# Side-chain changes in a minibinder against a Cys-tRNA deacylase

The target, Cys-tRNA(Pro)/Cys-tRNA(Cys) deacylase from Alphaproteobacteria: MQDTSATLTLDALGISYERHVYDYDPSAGKLGVAAAAALGLSPDHVLKTLMVQIDGRPACVVLPADRELDFARVAQAFGGRKAKMLSRPDAEQRTGYRIGGVSPFGQRSAVPTAFEQCGMDGPPVVINGGHQGLLIELSPQDALTATGGLVADLVKPL

The starting binder, 90 residues long: SKIKELKAELKALKAEQAEAFKPPAKLWVKNLKKEEKIEKLKDSEKKEEKLAALNAKEIAKFFVLYQPFNAVHKKIDKVRKQIREEEAKL

Backbone model:
């Protein structure tokens, strides 16, 4: 099992986590939902990591794999006016990860991070471990500690 | 009216939030400038070492500086929900 910047960061912090390895499918429409299905996990606590820009400044958002960002809420959560996705090349350059393997842990650059509140409601969360086909499972509090993350309302209302 | 009271509260909270945003916004801009300088380095190993050192220092600062902003943001979200609920009664 291969170490990543994410797993090395968590190890250095003394944070316990469980690894989940699955067959990555780059053709899947919703990569995080596909990962949950491949592992037989409920998508409620499988989170996806997305890189956004808020008025041109990069930030990280982590949300349930089966939910979609509300960009107005994302902008408000970071104190900005307009949010949009960071381009794929910029996301890879800034994080040091490849698309489909972006983790909020151990990113190449320091950016503010926010977690969607409904994914952080107590049970362990499953988050990308910094490589395509690798997820890690850890406590919500440890995920916040490891990222300096905030909890906010980031997703489209139901 | 209750809606008028809630809207006045929202206005006060937005002013409070604007003040609370200034410290994390300043850090955000400063870190982007530090990153741009490091990215100009030709030695990729030295560049990656400096980026990792910047990251290790700055994550905790973002967390601390955003706490007052986030606390006000949660109050704003609550008041917005209350306004929507009151308006739905009309």
């Amino acid at each position: 099992m291969q170490d990543t910047s994410a797993t090395l960061t968590l190890d250095a912090l003394g944070i316990s986590y469980e690894r989940h390895v699955y067959d990555y499918d780059p053709s899947a429409g919703k990569l995080g939902v596909a990962a949950a299905a491949a592992l037989g996990l409920s998508p409620d606590h499988v989170l996806k990591t997305l890189m956004v820009q808020i008025d041109g400044r990069p930030a990280c958002v982590v949300l349930p794999a089966d939910r979609e960002l509300d960009f107005a809420r994302v902008a408000q959560a970071f104190g900005g006016r307009k949010a949009k996705m960071l381009s794929r090349p910029d996301a890879e350059q800034r994080t040091g990860y490849r698309i489909g393997g972006v983790s909020p842990f151990g990113q190449r650059s320091a950016v503010p991070t926010a977690f969607e509140q409904c994914g952080m409601d107590g049970p362990p969360v499953v988050i990308n471990g910094g490589h395509q086909g690798l997820l890690i499972e850890l406590s919500p509090q440890d995920a916040l500690t490891a990222t300096g993350g905030l909890v906010a309302d980031l997703v489209k209302p139901l | 009216s209750k809606i008028k009271e809630l809207k006045a509260e929202l206005k006060a909270l937005k002013a409070e939030q604007a003040e609370a945003f200034k410290p994390p916004a300043k850090l955000w801009v400063k870190n982007l400038k530090k990153e741009e300088k490091i990215e100009k380095l030709k030695d990729s190993e030295k560049k990656e070492e400096k980026l990792a050192a910047l990251n290790a220092k700055e994550i905790a600062k973002f967390f601390v500086l955003y706490q007052p902003f986030n606390a006000v943001h949660k109050k704003i979200d609550k008041v917005r929900k209350q306004i929507r609920e009151e308006e739905a009664k009309l």

Two binder helices lay across a site combining nonpolar target residues (Phe78, Pro112, Leu150), exposed backbone and charged side chains (Arg94, Arg108, Asp153). All structures and outcomes here were computed, so every statement about binding is a prediction rather than a measurement. Each candidate was made by changing the incumbent, the best binder so far, and was compared with it.

## 1. Phenylalanine 21 to proline, leucine 54 to glutamate

With these changes, predicted binding dropped sharply. Binder Phe21 had rested against target Phe78 and Gly79, while position 54 had no consistent contact. The candidate could not be placed reliably. Proline may have disrupted the first helix, but neither change was tested alone.

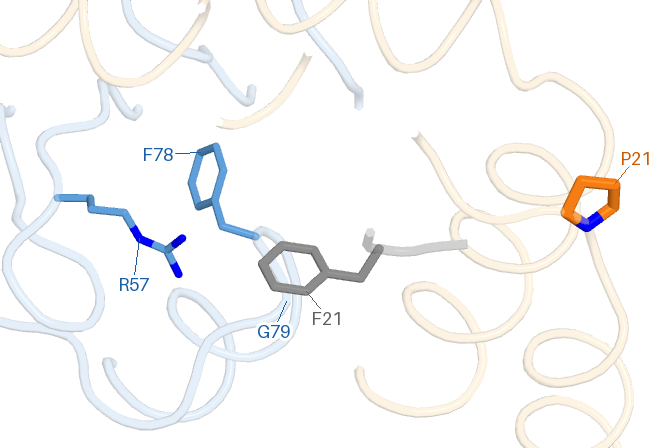
Phenylalanine 21 to proline, overlaid on the earlier pose near target Arg57, Phe78 and Gly79, with the old side chain gray, the new orange and target residues blue. Each close-up shows one of several predicted models, with close polar atoms joined by dashes; some don't hold up in repeat predictions, and the text doesn't count them.

## 2. Phenylalanine 62 to methionine, phenylalanine 63 to histidine

For this candidate, modelled affinity declined steeply. The binder's two rings had covered target Pro112 and Gly148, respectively, and no trustworthy pose emerged without them. Lost nonpolar packing was a plausible cause.

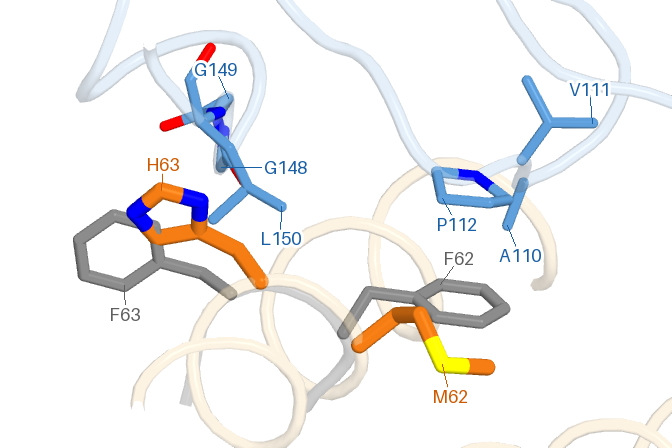
Phenylalanine 62 to methionine and phenylalanine 63 to histidine, overlaid on the earlier pose near target Pro112 and Gly148.

## 3. Phenylalanine 69 to tyrosine

Introducing tyrosine raised predicted binding, and this candidate became the incumbent. Phenylalanine had simply leaned on target Ala77. Tyrosine hydrogen-bonded to that residue's backbone and packed against target Leu150, so the hydroxyl probably added an anchor while preserving the ring's surface.

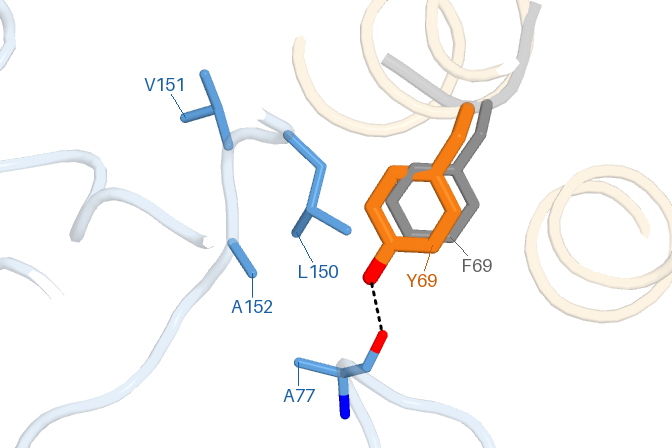
Phenylalanine 69 to tyrosine near target Ala77 and Leu150, with the old binder overlaid on the new pose.

## 4. Leucine 32 to methionine

With methionine, computed binding fell. Both side chains lay against target Arg57 and Pro58, but binder Phe62 lost its contact with target Pro112. The local contacts did not explain the decline.

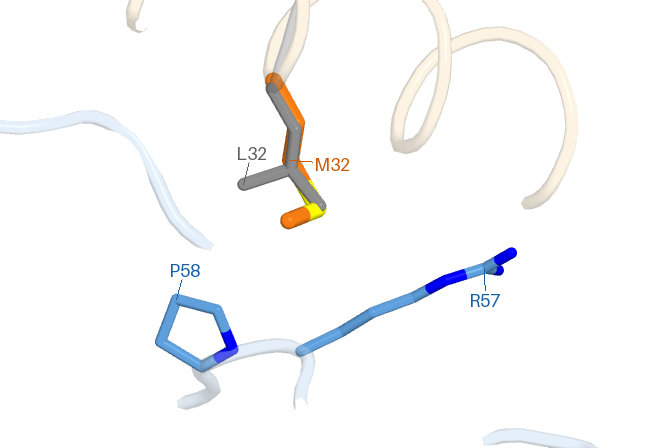
Leucine 32 to methionine beside target Arg57 and Pro58.

## 5. Histidine 73 to glutamine

For the glutamine candidate, predicted affinity improved greatly, and the change was kept. Both residues packed against target Val151 and Ala152, but the hydrogen bond moved from target Gln117 to Asp153. A flexible amide donating to a carboxylate may have been the better pairing. Binder Phe21 also gained contact with target Leu150, and binder Tyr66 with target Gly148 and Gly149.

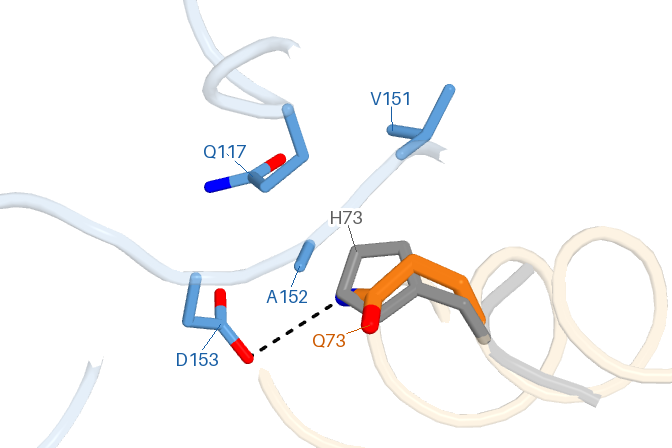
Histidine 73 to glutamine among target Gln117, Val151, Ala152 and Asp153.

## 6. Leucine 51 to alanine

Introducing alanine lowered modelled binding severely. Leucine had supported target Arg108, which alanine only grazed, and binder Glu39 lost its salt bridge to that arginine. Leucine likely held the arginine's long side chain in position.

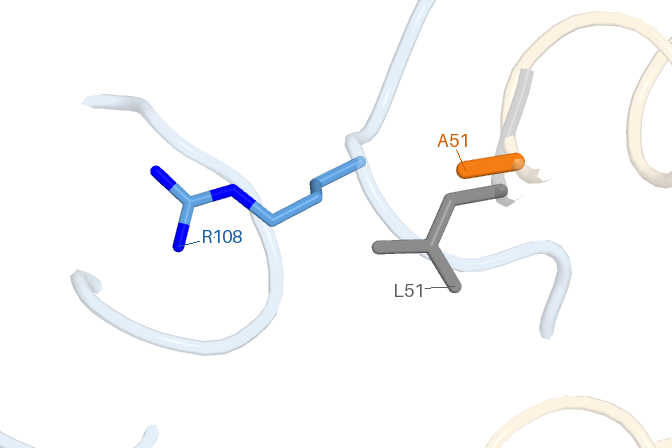
Leucine 51 to alanine beside target Arg108.

## 7. Glutamine 73 to asparagine

With asparagine, predicted binding fell far below the incumbent's. The shorter amide hydrogen-bonded to the backbone of target Val151 but gave up Ala152 and Asp153, and packing thinned elsewhere. Glutamine's extra methylene apparently supplied the necessary reach.

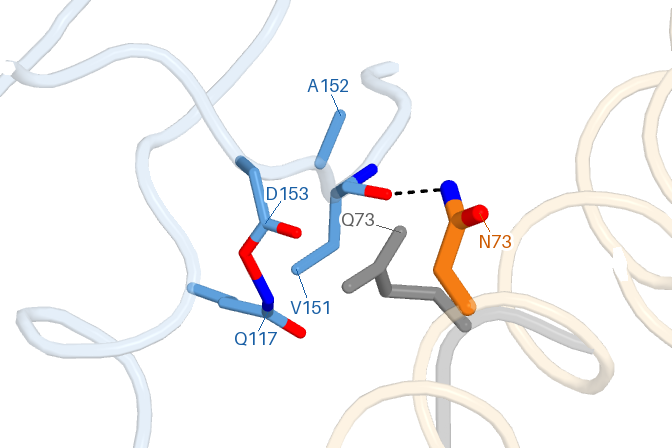
Glutamine 73 to asparagine near target Val151, Ala152 and Asp153.

## 8. Tyrosine 69 to leucine, isoleucine 76 to leucine

For this pair, computed affinity declined sharply. Neither leucine engaged the target consistently. Binder Tyr69 had bonded to the backbone of target Ala77 and covered Leu150 and Ala152, whereas binder Ile76 had only brushed target Asp153. Losing the tyrosine probably mattered more, though the changes were not separated.

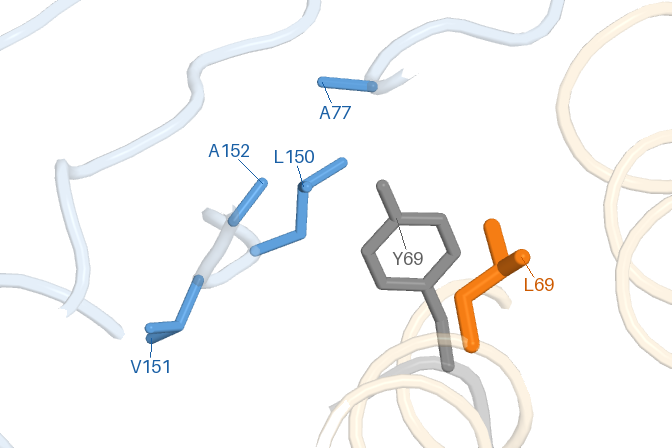
Tyrosine 69 to leucine near target Ala77, Leu150 and Ala152.

## 9. Glutamate 35 to glutamine, glutamine 73 to asparagine

Introducing both changes lowered predicted binding. Binder position 35 traded its salt bridge with target Arg94 for a hydrogen bond to the backbone of target Ala110, while binder Asn73 made no lasting contact. The decline was milder than with asparagine alone, suggesting that Gln35 was not the liability.

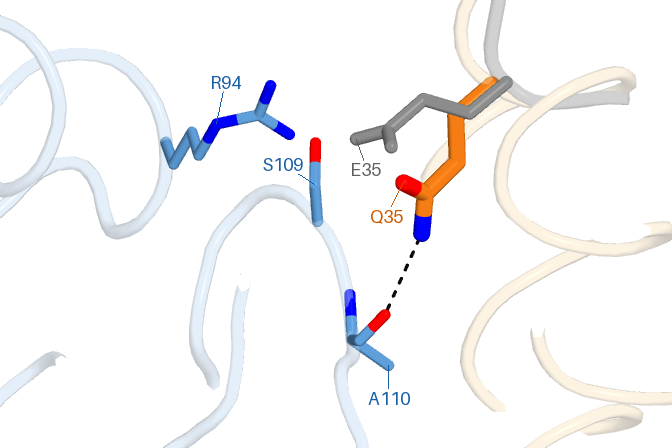
Glutamate 35 to glutamine near target Arg94, Ser109 and Ala110.

## 10. Arginine 80 to lysine

With lysine, modelled binding held about steady, and the incumbent stayed. Both residues formed a salt bridge with target Asp153, so either positive group seemed adequate.

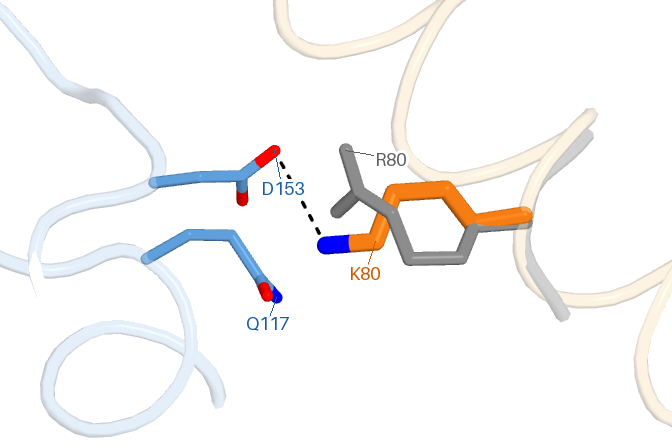
Arginine 80 to lysine near target Gln117 and Asp153.

## 11. Glutamate 58 to phenylalanine, tyrosine 66 to alanine

For this candidate, predicted affinity improved, and both changes were carried forward. Glutamate had scarcely reached target Ala110, whereas phenylalanine spread over Ala110, Val111 and Pro112, a nonpolar stretch suited to a ring. Alanine gave up most of tyrosine's contact with target Gly148 through Leu150, but binder Phe62 gained packing against Leu150. Either change, or both, could have produced the gain.

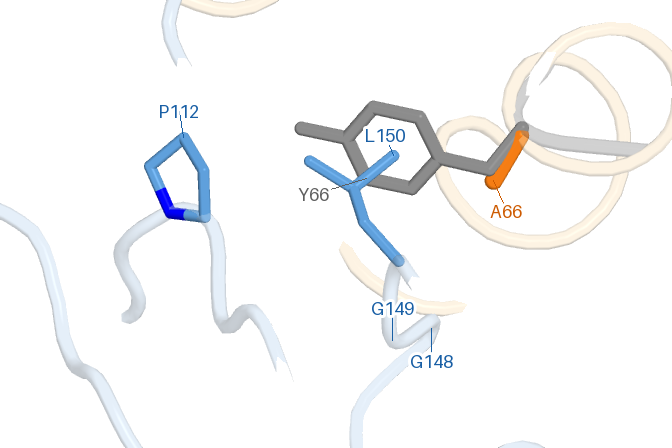
Tyrosine 66 to alanine near target Gly148, Gly149 and Leu150.

## 12. Phenylalanine 63 to leucine

Introducing leucine left computed binding essentially intact, and the incumbent stood. Leucine kept contact with target Thr145 and Gly148 but lost Leu144, suggesting that a smaller hydrophobic residue sufficed.

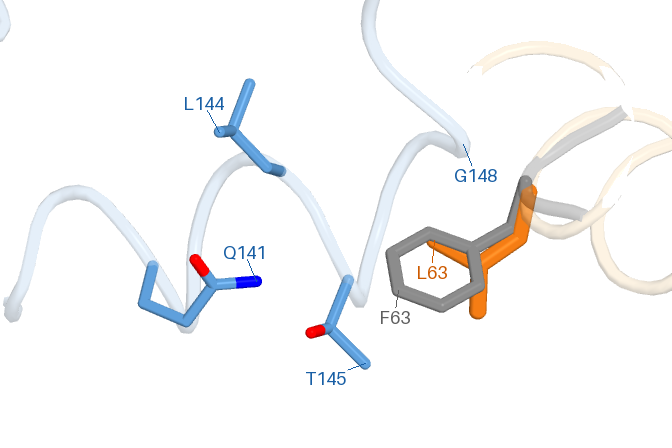
Phenylalanine 63 to leucine near target Leu144, Thr145 and Gly148.

## 13. Glutamate 35 to aspartate, glutamate 48 to alanine

With these changes, predicted binding hardly moved, and neither was kept. The glutamates' respective salt bridges to target Arg94 and Arg108 disappeared. New hydrogen bonds, from binder Asp35 to target Ser109 and from binder Asn31 to the backbone of target Ala110, may have compensated, or the bridges may have contributed little.

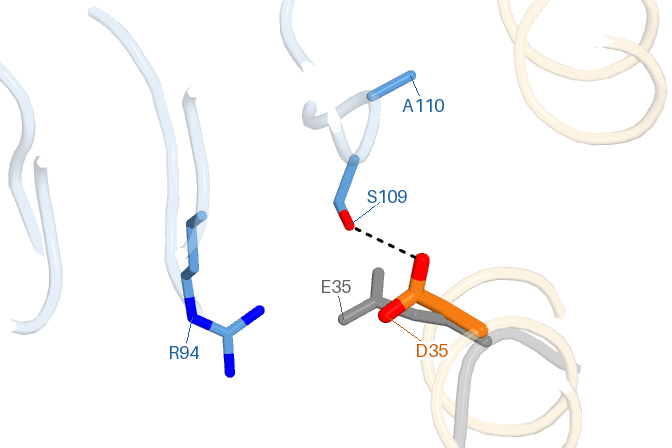
Glutamate 35 to aspartate near target Arg94, Ser109 and Ala110.

## 14. Glutamate 39 to glutamine

For this candidate, modelled affinity stayed about level, leaving the incumbent in place. The salt bridge to target Arg108 gave way to glancing contact with Arg108 and Ser109. This hinted that the earlier alanine at binder position 51 had cost more through lost packing than through losing this bridge.

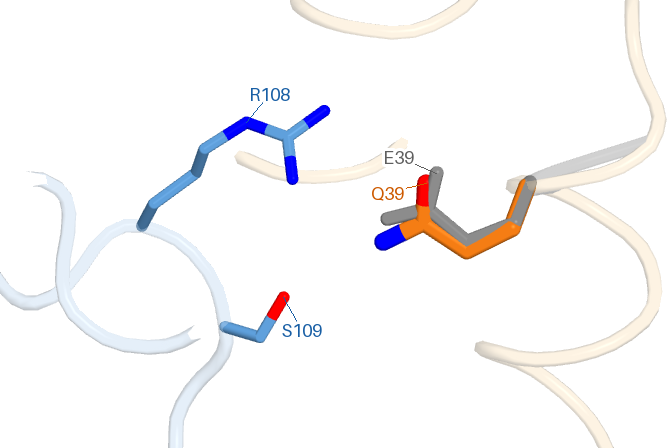
Glutamate 39 to glutamine beside target Arg108 and Ser109.

## 15. Isoleucine 59 to tyrosine

Introducing tyrosine left predicted binding much the same, and isoleucine was retained. Both sat against target Ala110 and Thr147, so the larger ring found no new partner, while binder Phe63 lost touch with target Leu144.

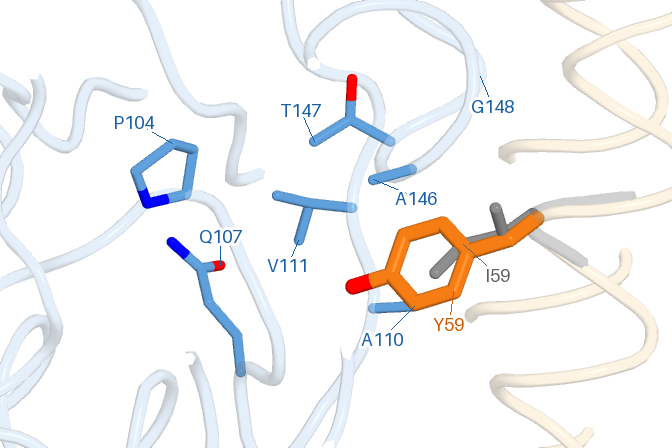
Isoleucine 59 to tyrosine near target Ala110 and Thr147.

## The best design and what the target favored

Candidate 11 was the best overall, with predicted binding far above the start's. It carried phenylalanine 69 to tyrosine, histidine 73 to glutamine, glutamate 58 to phenylalanine and tyrosine 66 to alanine.

Its sequence: SKIKELKAELKALKAEQAEAFKPPAKLWVKNLKKEEKIEKLKDSEKKEEKLAALNAKFIAKFFVLAQPYNAVQKKIDKVRKQIREEEAKL

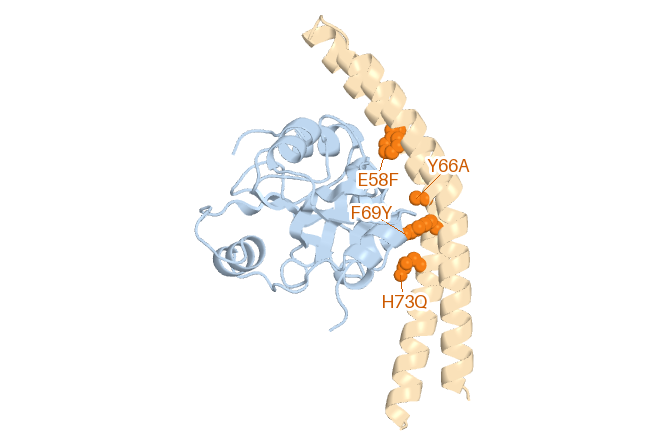
The final complex, with the target pale blue, the binder pale orange and side chains that differ from the start as orange spheres.

The predictions favored broad nonpolar packing supported by well-placed hydrogen bonds. The clearest binder preferences were Leu51 against target Arg108, Tyr69 at the backbone of target Ala77, and Gln73 reaching target Asp153. Binder Phe58 and Ala66 were favored as a pair. Binder Phe21 and Phe62 looked worth preserving, though each was changed only alongside another residue. Binder Trp28, nestled among target Ile54, Phe78 and Pro112, went untested, as did the backbone-binding Asn55 and Asn70 of the binder.

The models tolerated tyrosine at binder position 59, leucine at 63, lysine at 80, and the loss of some salt bridges to the target's arginines. They argued against shortening positions 51 or 73, against methionine at 32 and, less certainly, against proline within the first helix or removing the rings at 62 and 69.